# Mutating a nanobody against a Nitrosomonadaceae adhesin E-like protein

The target was a surface-adhesin protein E-like domain-containing protein from Nitrosomonadaceae: MYRIILMALLTGISSHSMAELVEIGSDKSITIYADPATIQRIGSKVIMSEMGDFKSTNATGGKSFLSMRKQQEYECKDKQMRTLRINLYSGNMGRGELVHTDHQSRNWEPVSPGSYGDFLWRTACKKP

The starting binder was a 120-residue nanobody (VHH): QVQLQESGGGSVQAGGSLRLSCVASGSTGSINIMDWYRQAPGKQRELVAGINRSGTALYGDFVKGRFTISRDNAKNTVYLQMDSLKPEDTAVYYCAASVIISSFKGKRYWGHGTQVTVSS

The two are predicted to dock like this:
Amino acid sequence: MYRIILMALLTGISSHSMAELVEIGSDKSITIYADPATIQRIGSKVIMSEMGDFKSTNATGGKSFLSMRKQQEYECKDKQMRTLRINLYSGNMGRGELVHTDHQSRNWEPVSPGSYGDFLWRTACKKP
Amino acid sequence: QVQLQESGGGSVQAGGSLRLSCVASGSTGSINIMDWYRQAPGKQRELVAGINRSGTALYGDFVKGRFTISRDNAKNTVYLQMDSLKPEDTAVYYCAASVIISSFKGKRYWGHGTQVTVSS
Repeated sequence: MYRIILMALLTGISSHSMAELVEIGSDKSITIYADPATIQRIGSKVIMSEMGDFKSTNATGGKSFLSMRKQQEYECKDKQMRTLRINLYSGNMGRGELVHTDHQSRNWEPVSPGSYGDFLWRTACKKP
Repeated sequence: QVQLQESGGGSVQAGGSLRLSCVASGSTGSINIMDWYRQAPGKQRELVAGINRSGTALYGDFVKGRFTISRDNAKNTVYLQMDSLKPEDTAVYYCAASVIISSFKGKRYWGHGTQVTVSS
């Protein structure tokens, strides 16, 4: 009785819709997603996470990974962006173990038309 | 290496509709993003709408649900359905196609433009 009730509750929970990632672009090695649910607006700047999902295993410094999550910052008054942090995960879509974190924030860079950053910037900086 | 040809422009009364088409030719297999821009006389070119290969669409703020971008990857064609047209929509409309290189770099190709004129 108790185990059957618990299974029914878990089954009901597992059928949820969540905030969806927005596909930005894809090539033979990676698909890039924006995560609009992570948007934080601070004046003219926006922070939004980006997910990179690899189609095959990659390695850095002897560690294998299948995805990366970037915390990105966008300047909406002037089309610029920068990476604040990169997390690498052993599984796809941020699953598995966190195998590496790069905490070094990058400098601001202009975003050229047609780049991945262009569509990411449009997603982050569009008004609700 | 990529050529773009717009069509479907013309003159229409305010409140009317037009459907623009843009056909890509040449090295089209690497195109990921297609956009519509417009430029009115004396004004800067501005983004109207963009769509990626998976069909995700983003619009400029002024569109307010009046325009719809769509894409047929098999035909290398992007469309702009323009409804509830206003005189301020009068402009040359340009198609653009982009090949993504990186987060910060892309290569963009432009069409020659098609005139849209909306009379009050």

The site centred on the target's E109–S115 loop and the following helix, which carries Y116, F119 and R122, with the V22–G25 strand and M81 nearby. The binder's CDR3 lay along the loop, while CDR1 and CDR2 faced the helix and strand. Numbering is sequential along each chain, not Kabat or IMGT. All structures and outcomes here came from prediction, and none was measured.

## G106I

Binder G106, in CDR3, hydrogen-bonded through its backbone to target S112. With isoleucine there, the candidate ranked far worse than the starting design and had no reliable docked pose. A bulky, β-branched side chain probably could not fit so close to the target loop.

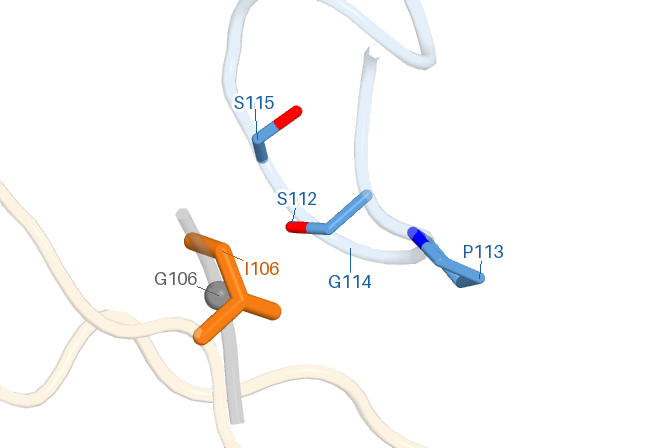
G106I laid onto the earlier design's pose near target S112–S115, with the old side chain gray, the new one orange and target residues blue. These views use one predicted model apiece and draw its polar contacts as dashes; the description keeps to bonds found in a majority of the models.

## N52D and S103T

In CDR2, N52 hydrogen-bonded to the backbone of target E23 and I24 and packed against F119. In CDR3, S103 made backbone hydrogen bonds to target S115 and G117. Predicted binding was sharply reduced when both were mutated. The model could not place this candidate with confidence, and the pair alone did not reveal which mutation was responsible.

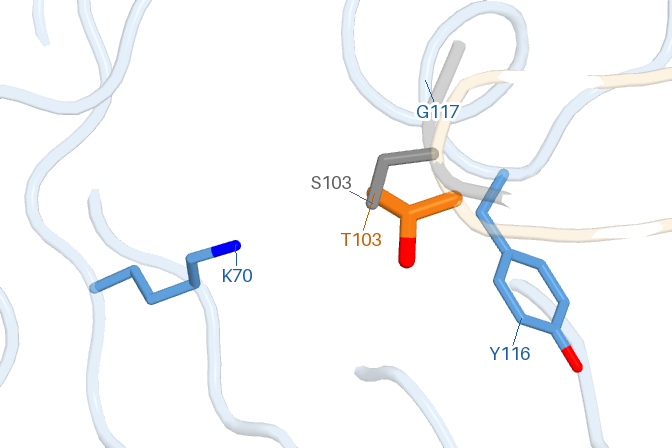
S103T beside target K70, Y116 and G117.

## N52D

This candidate changed only N52, the binder's link to the backbone of target E23 and I24. It ranked far worse, again without a dependable pose, so N52D was enough to cause a large loss. Aspartate lacks asparagine's hydrogen-bond-donating amide, and its negative charge would probably sit badly beside backbone carbonyls and the acidic E23.

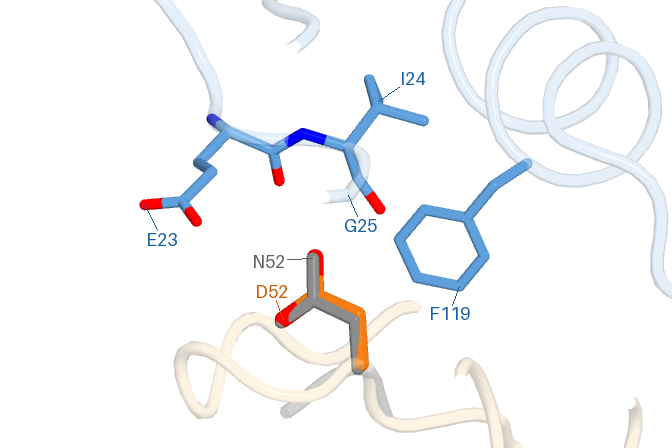
N52D laid onto the earlier design's pose near target E23, I24, G25 and F119.

## S103A

Alanine replaced the CDR3 serine whose backbone bonded to target S115 and G117. Predicted binding was essentially unchanged, and the starting sequence remained the working design. A103 rested against target Y116 without those hydrogen bonds. The serine hydroxyl seemed dispensable, with the new packing perhaps offsetting what was lost.

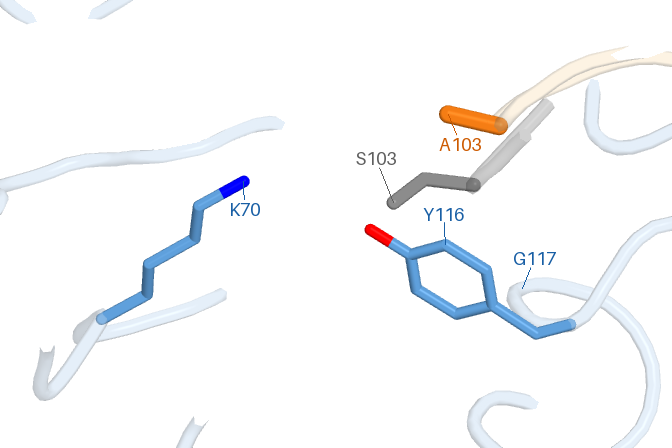
S103A with target K70, Y116 and G117.

## N52Y and S103T

Tyrosine replaced N52 at the target's E23–I24 backbone, and threonine replaced S103 beside S115 and G117. The modelled interface deteriorated. T103 kept the backbone bonds and reached target M81, but Y52 only packed against E23 and I24. Binder T56 also lost its bond to E23, and both T56 and L58 left F119. Despite some new CDR3 packing, disruption of CDR2 by the large ring was the likelier cause.

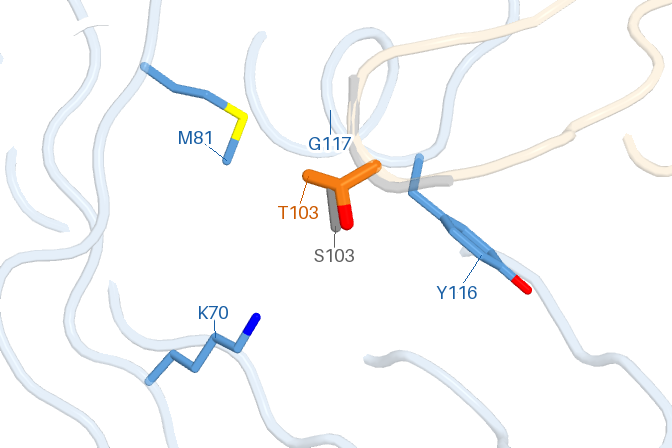
S103T among target K70, M81, Y116 and G117.

## G106A

This mutation added just a methyl group to G106, the backbone partner of target S112. The candidate ranked better and became the working design. A106 kept that hydrogen bond and packed against target G114 and S115, suggesting a space big enough for alanine but too tight for isoleucine. Meanwhile, binder R108 lost both its salt bridge to target D118 and its unfavourable proximity to R122.

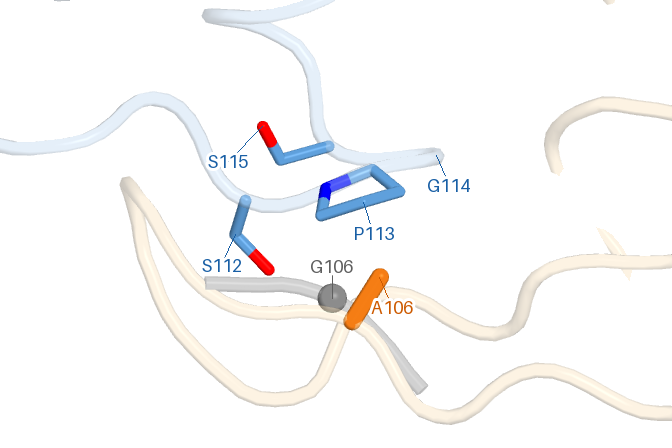
G106A against target S112, P113, G114 and S115.

## N32L and F104M

N32, in CDR1, only grazed target Y116, and CDR3's F104 lay against M81 in the working design. The double mutant was predicted to bind worse. Yet L32 packed against Y116, while M104 touched target M81, E109 and V111 and hydrogen-bonded to S112 through its backbone. These contacts did not explain the loss.

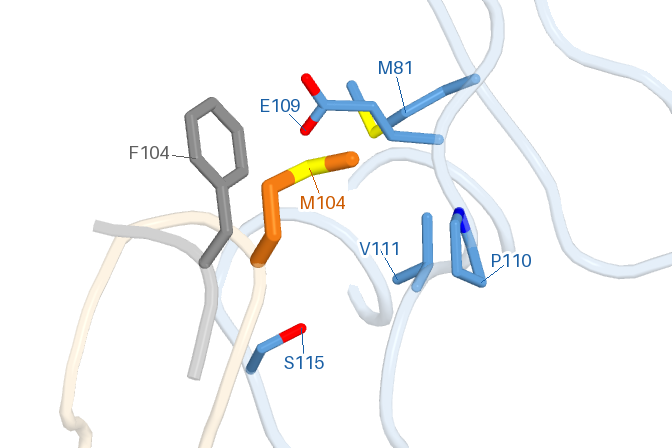
F104M near target M81, E109, P110, V111 and S115.

## N32Y and K105T

Binder N32 had only marginal contact with target Y116, as did K105 with S112 and S115. Predicted affinity fell steeply with this pair. Y32 packed against Y116 and hydrogen-bonded to the backbone of target I24, T105 stayed peripheral, and binder F104 gained contact with E109. Nothing there accounted for the drop. Both candidates that enlarged residue 32 lost ground, although each carried a second mutation.

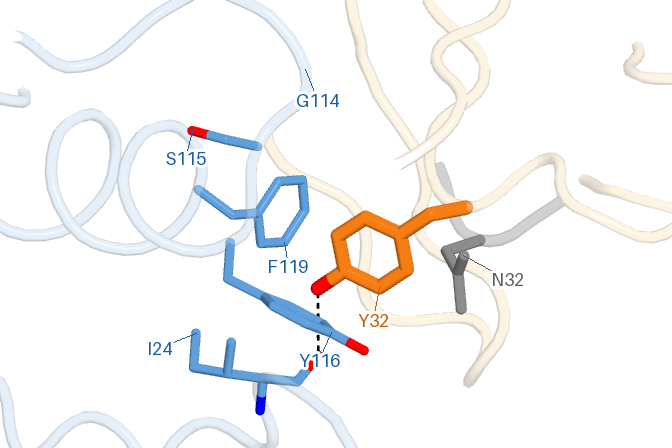
N32Y with target I24, G114, S115, Y116 and F119.

## F104L and R108Q

Both positions were in CDR3, where F104 rested on target M81 and R108 on P113. The modelled interface improved, and both mutations joined G106A in the working design. L104 packed against M81 and E109 and made backbone hydrogen bonds with S112, while Q108 stayed on P113.

Leucine may have let the loops fit more closely, although the methionine candidate made similar contacts and lost ground. Glutamine may have helped by removing a positive charge from the region near target R122. Neither was tested alone.

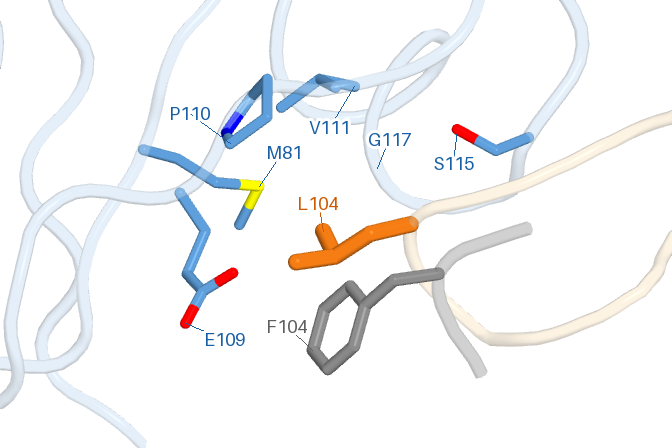
F104L among target M81, E109, P110, V111, S115 and G117.

## I33Y

I33, in CDR1, sat against target G114 and F119. This candidate ranked far worse than the working design. Y33 retained those contacts, added I24 and Y116, and hydrogen-bonded to the I24 backbone, but binder T56 came away from F119. The ring probably crowded the region around F119, at a cost the extra contacts could not repay.

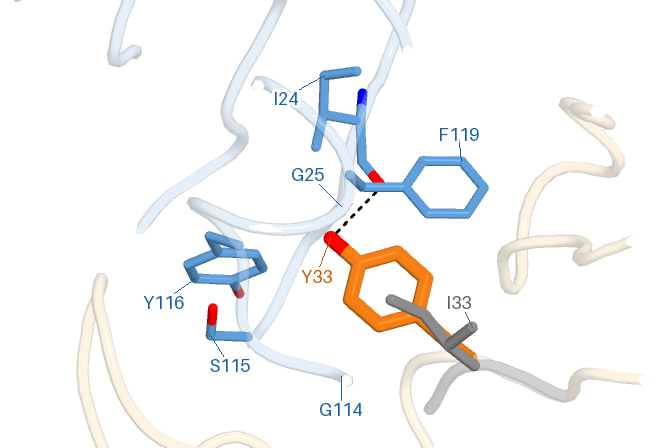
I33Y near target I24, G25, G114, S115, Y116 and F119.

## S54A and Y59D

In CDR2, S54 just brushed target E23, and Y59 had no consistent contact. Predicted affinity rose, so both mutations were carried forward. A54 packed against E23, whereas D59 merely skimmed the target's C-terminal P128. Binder L47 and L58 now packed against P128, and T56 against V22.

CDR2 and the adjoining framework seemed to sit more snugly. The new negative charge might also have suited the lysine-rich target tail, though no salt bridge appeared and the two mutations were not separated.

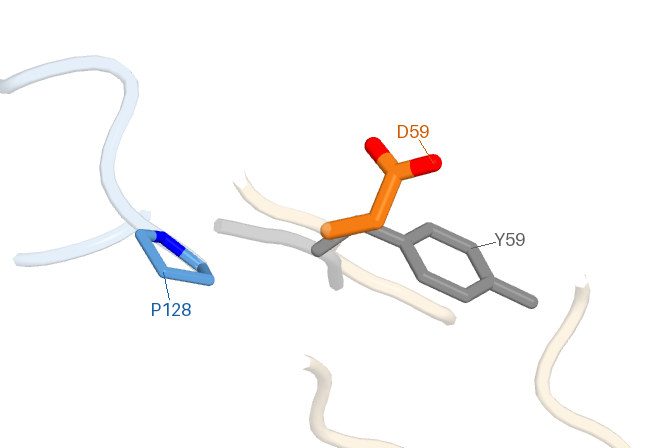
Y59D beside target P128.

## D59N and S102P

Binder D59 made only glancing contact with target P128, and S102 with S115. Predicted binding was reduced. N59 remained at the margin, and P102 had no lasting contact. Although binder N32 gained packing on Y116, S103 lost its backbone bond to target G117, and L104 left M81 and E109. Those CDR3 losses suggested that proline had distorted the loop, but removing the charge at 59 could also have contributed.

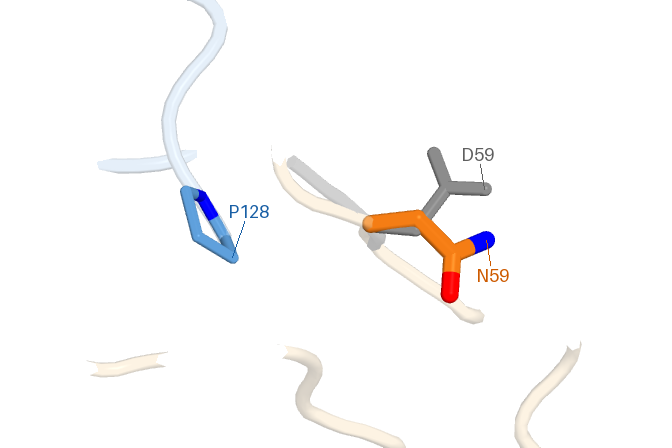
D59N next to target P128.

## D35M and G50N

D35, in CDR1, formed a salt bridge with target R122, while G50, in CDR2, lightly touched F119 and R122. The candidate was predicted to bind much worse. M35 found no stable partner, N50 packed against F119, and binder L47 and L58 lost P128. Leaving R122 without its counter-charge was a likely cause, possibly compounded by a side chain where glycine had left room.

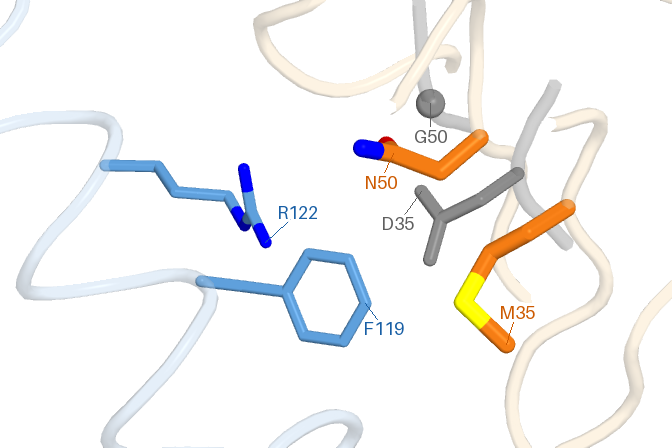
G50N and D35M with target F119 and R122.

## T56L and I100T

Binder T56 packed against target V22 and F119 and hydrogen-bonded to the E23 backbone. I100, in CDR3, lay on S115 and Y116. The candidate ranked about level with the working design and was not adopted. L56 kept the packing without the hydrogen bond, T100 held only Y116, and binder L47 and L58 lost P128. Leucine's larger nonpolar surface may have compensated, or those contacts may have mattered little.

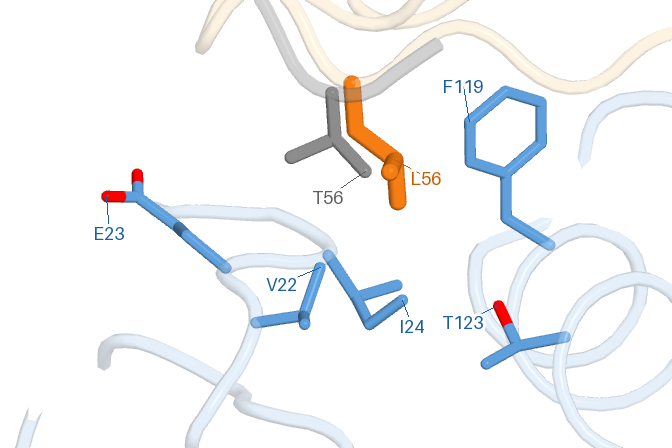
T56L near target V22, E23, I24, F119 and T123.

## I33F and S102A

Binder I33 contacted target G114 and F119, and S102 was scarcely in touch with S115. The modelled interface deteriorated with these mutations. F33 added I24 and Y116, while A102 stayed marginal. Binder L58 reached T123 and D59 formed a salt bridge with K126, but L47 and L58 left P128, and T56 lost F119. That last change echoed I33Y, again suggesting crowding by an aromatic ring at 33.

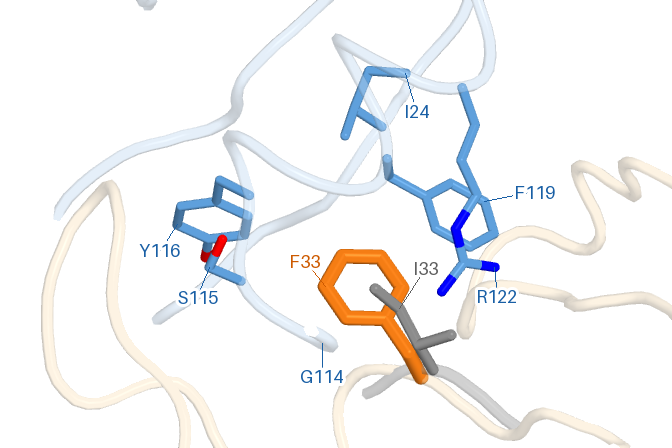
I33F among target I24, G114, S115, Y116, F119 and R122.

## The overall best design

The best design carried S54A, Y59D, F104L, G106A and R108Q. It ranked far better than the start, and its interface was predicted with confidence.

Final sequence: QVQLQESGGGSVQAGGSLRLSCVASGSTGSINIMDWYRQAPGKQRELVAGINRAGTALDGDFVKGRFTISRDNAKNTVYLQMDSLKPEDTAVYYCAASVIISSLKAKQYWGHGTQVTVSS

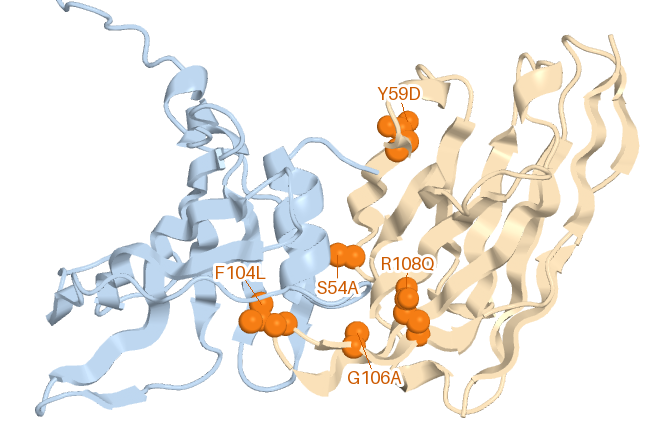
The whole final complex, with the target pale blue, the binder pale orange and side chains that differ from the start as orange spheres.

## What this target wants from a binder

The predictions favoured a close fit around target F119, supplied by binder I33, N52, T56 and L58. They favoured isoleucine over aromatic rings at 33, and a neutral amide at 52 to bond with the target's E23–I24 backbone. An acidic residue at 35 opposite target R122, with glycine at 50, also looked worth keeping.

Along the target's E109–S115 loop, they favoured backbone hydrogen bonding and modest side chains. Alanine at binder 106 was the one gain isolated by a single mutation. Leucine at 104 with glutamine at 108, and alanine at 54 with aspartate at 59, were supported as pairs. Position 103 tolerated alanine, and L56 with T100 was roughly neutral.

The clearest things to avoid were isoleucine at 106, aspartate at 52 and tyrosine at 33. Tyrosine at 52, larger residues at 32 and proline at 102 were suspect, though only tested in combination. Extra contacts often came with worse predicted binding, so side chains that fitted the existing pose were the safer choice.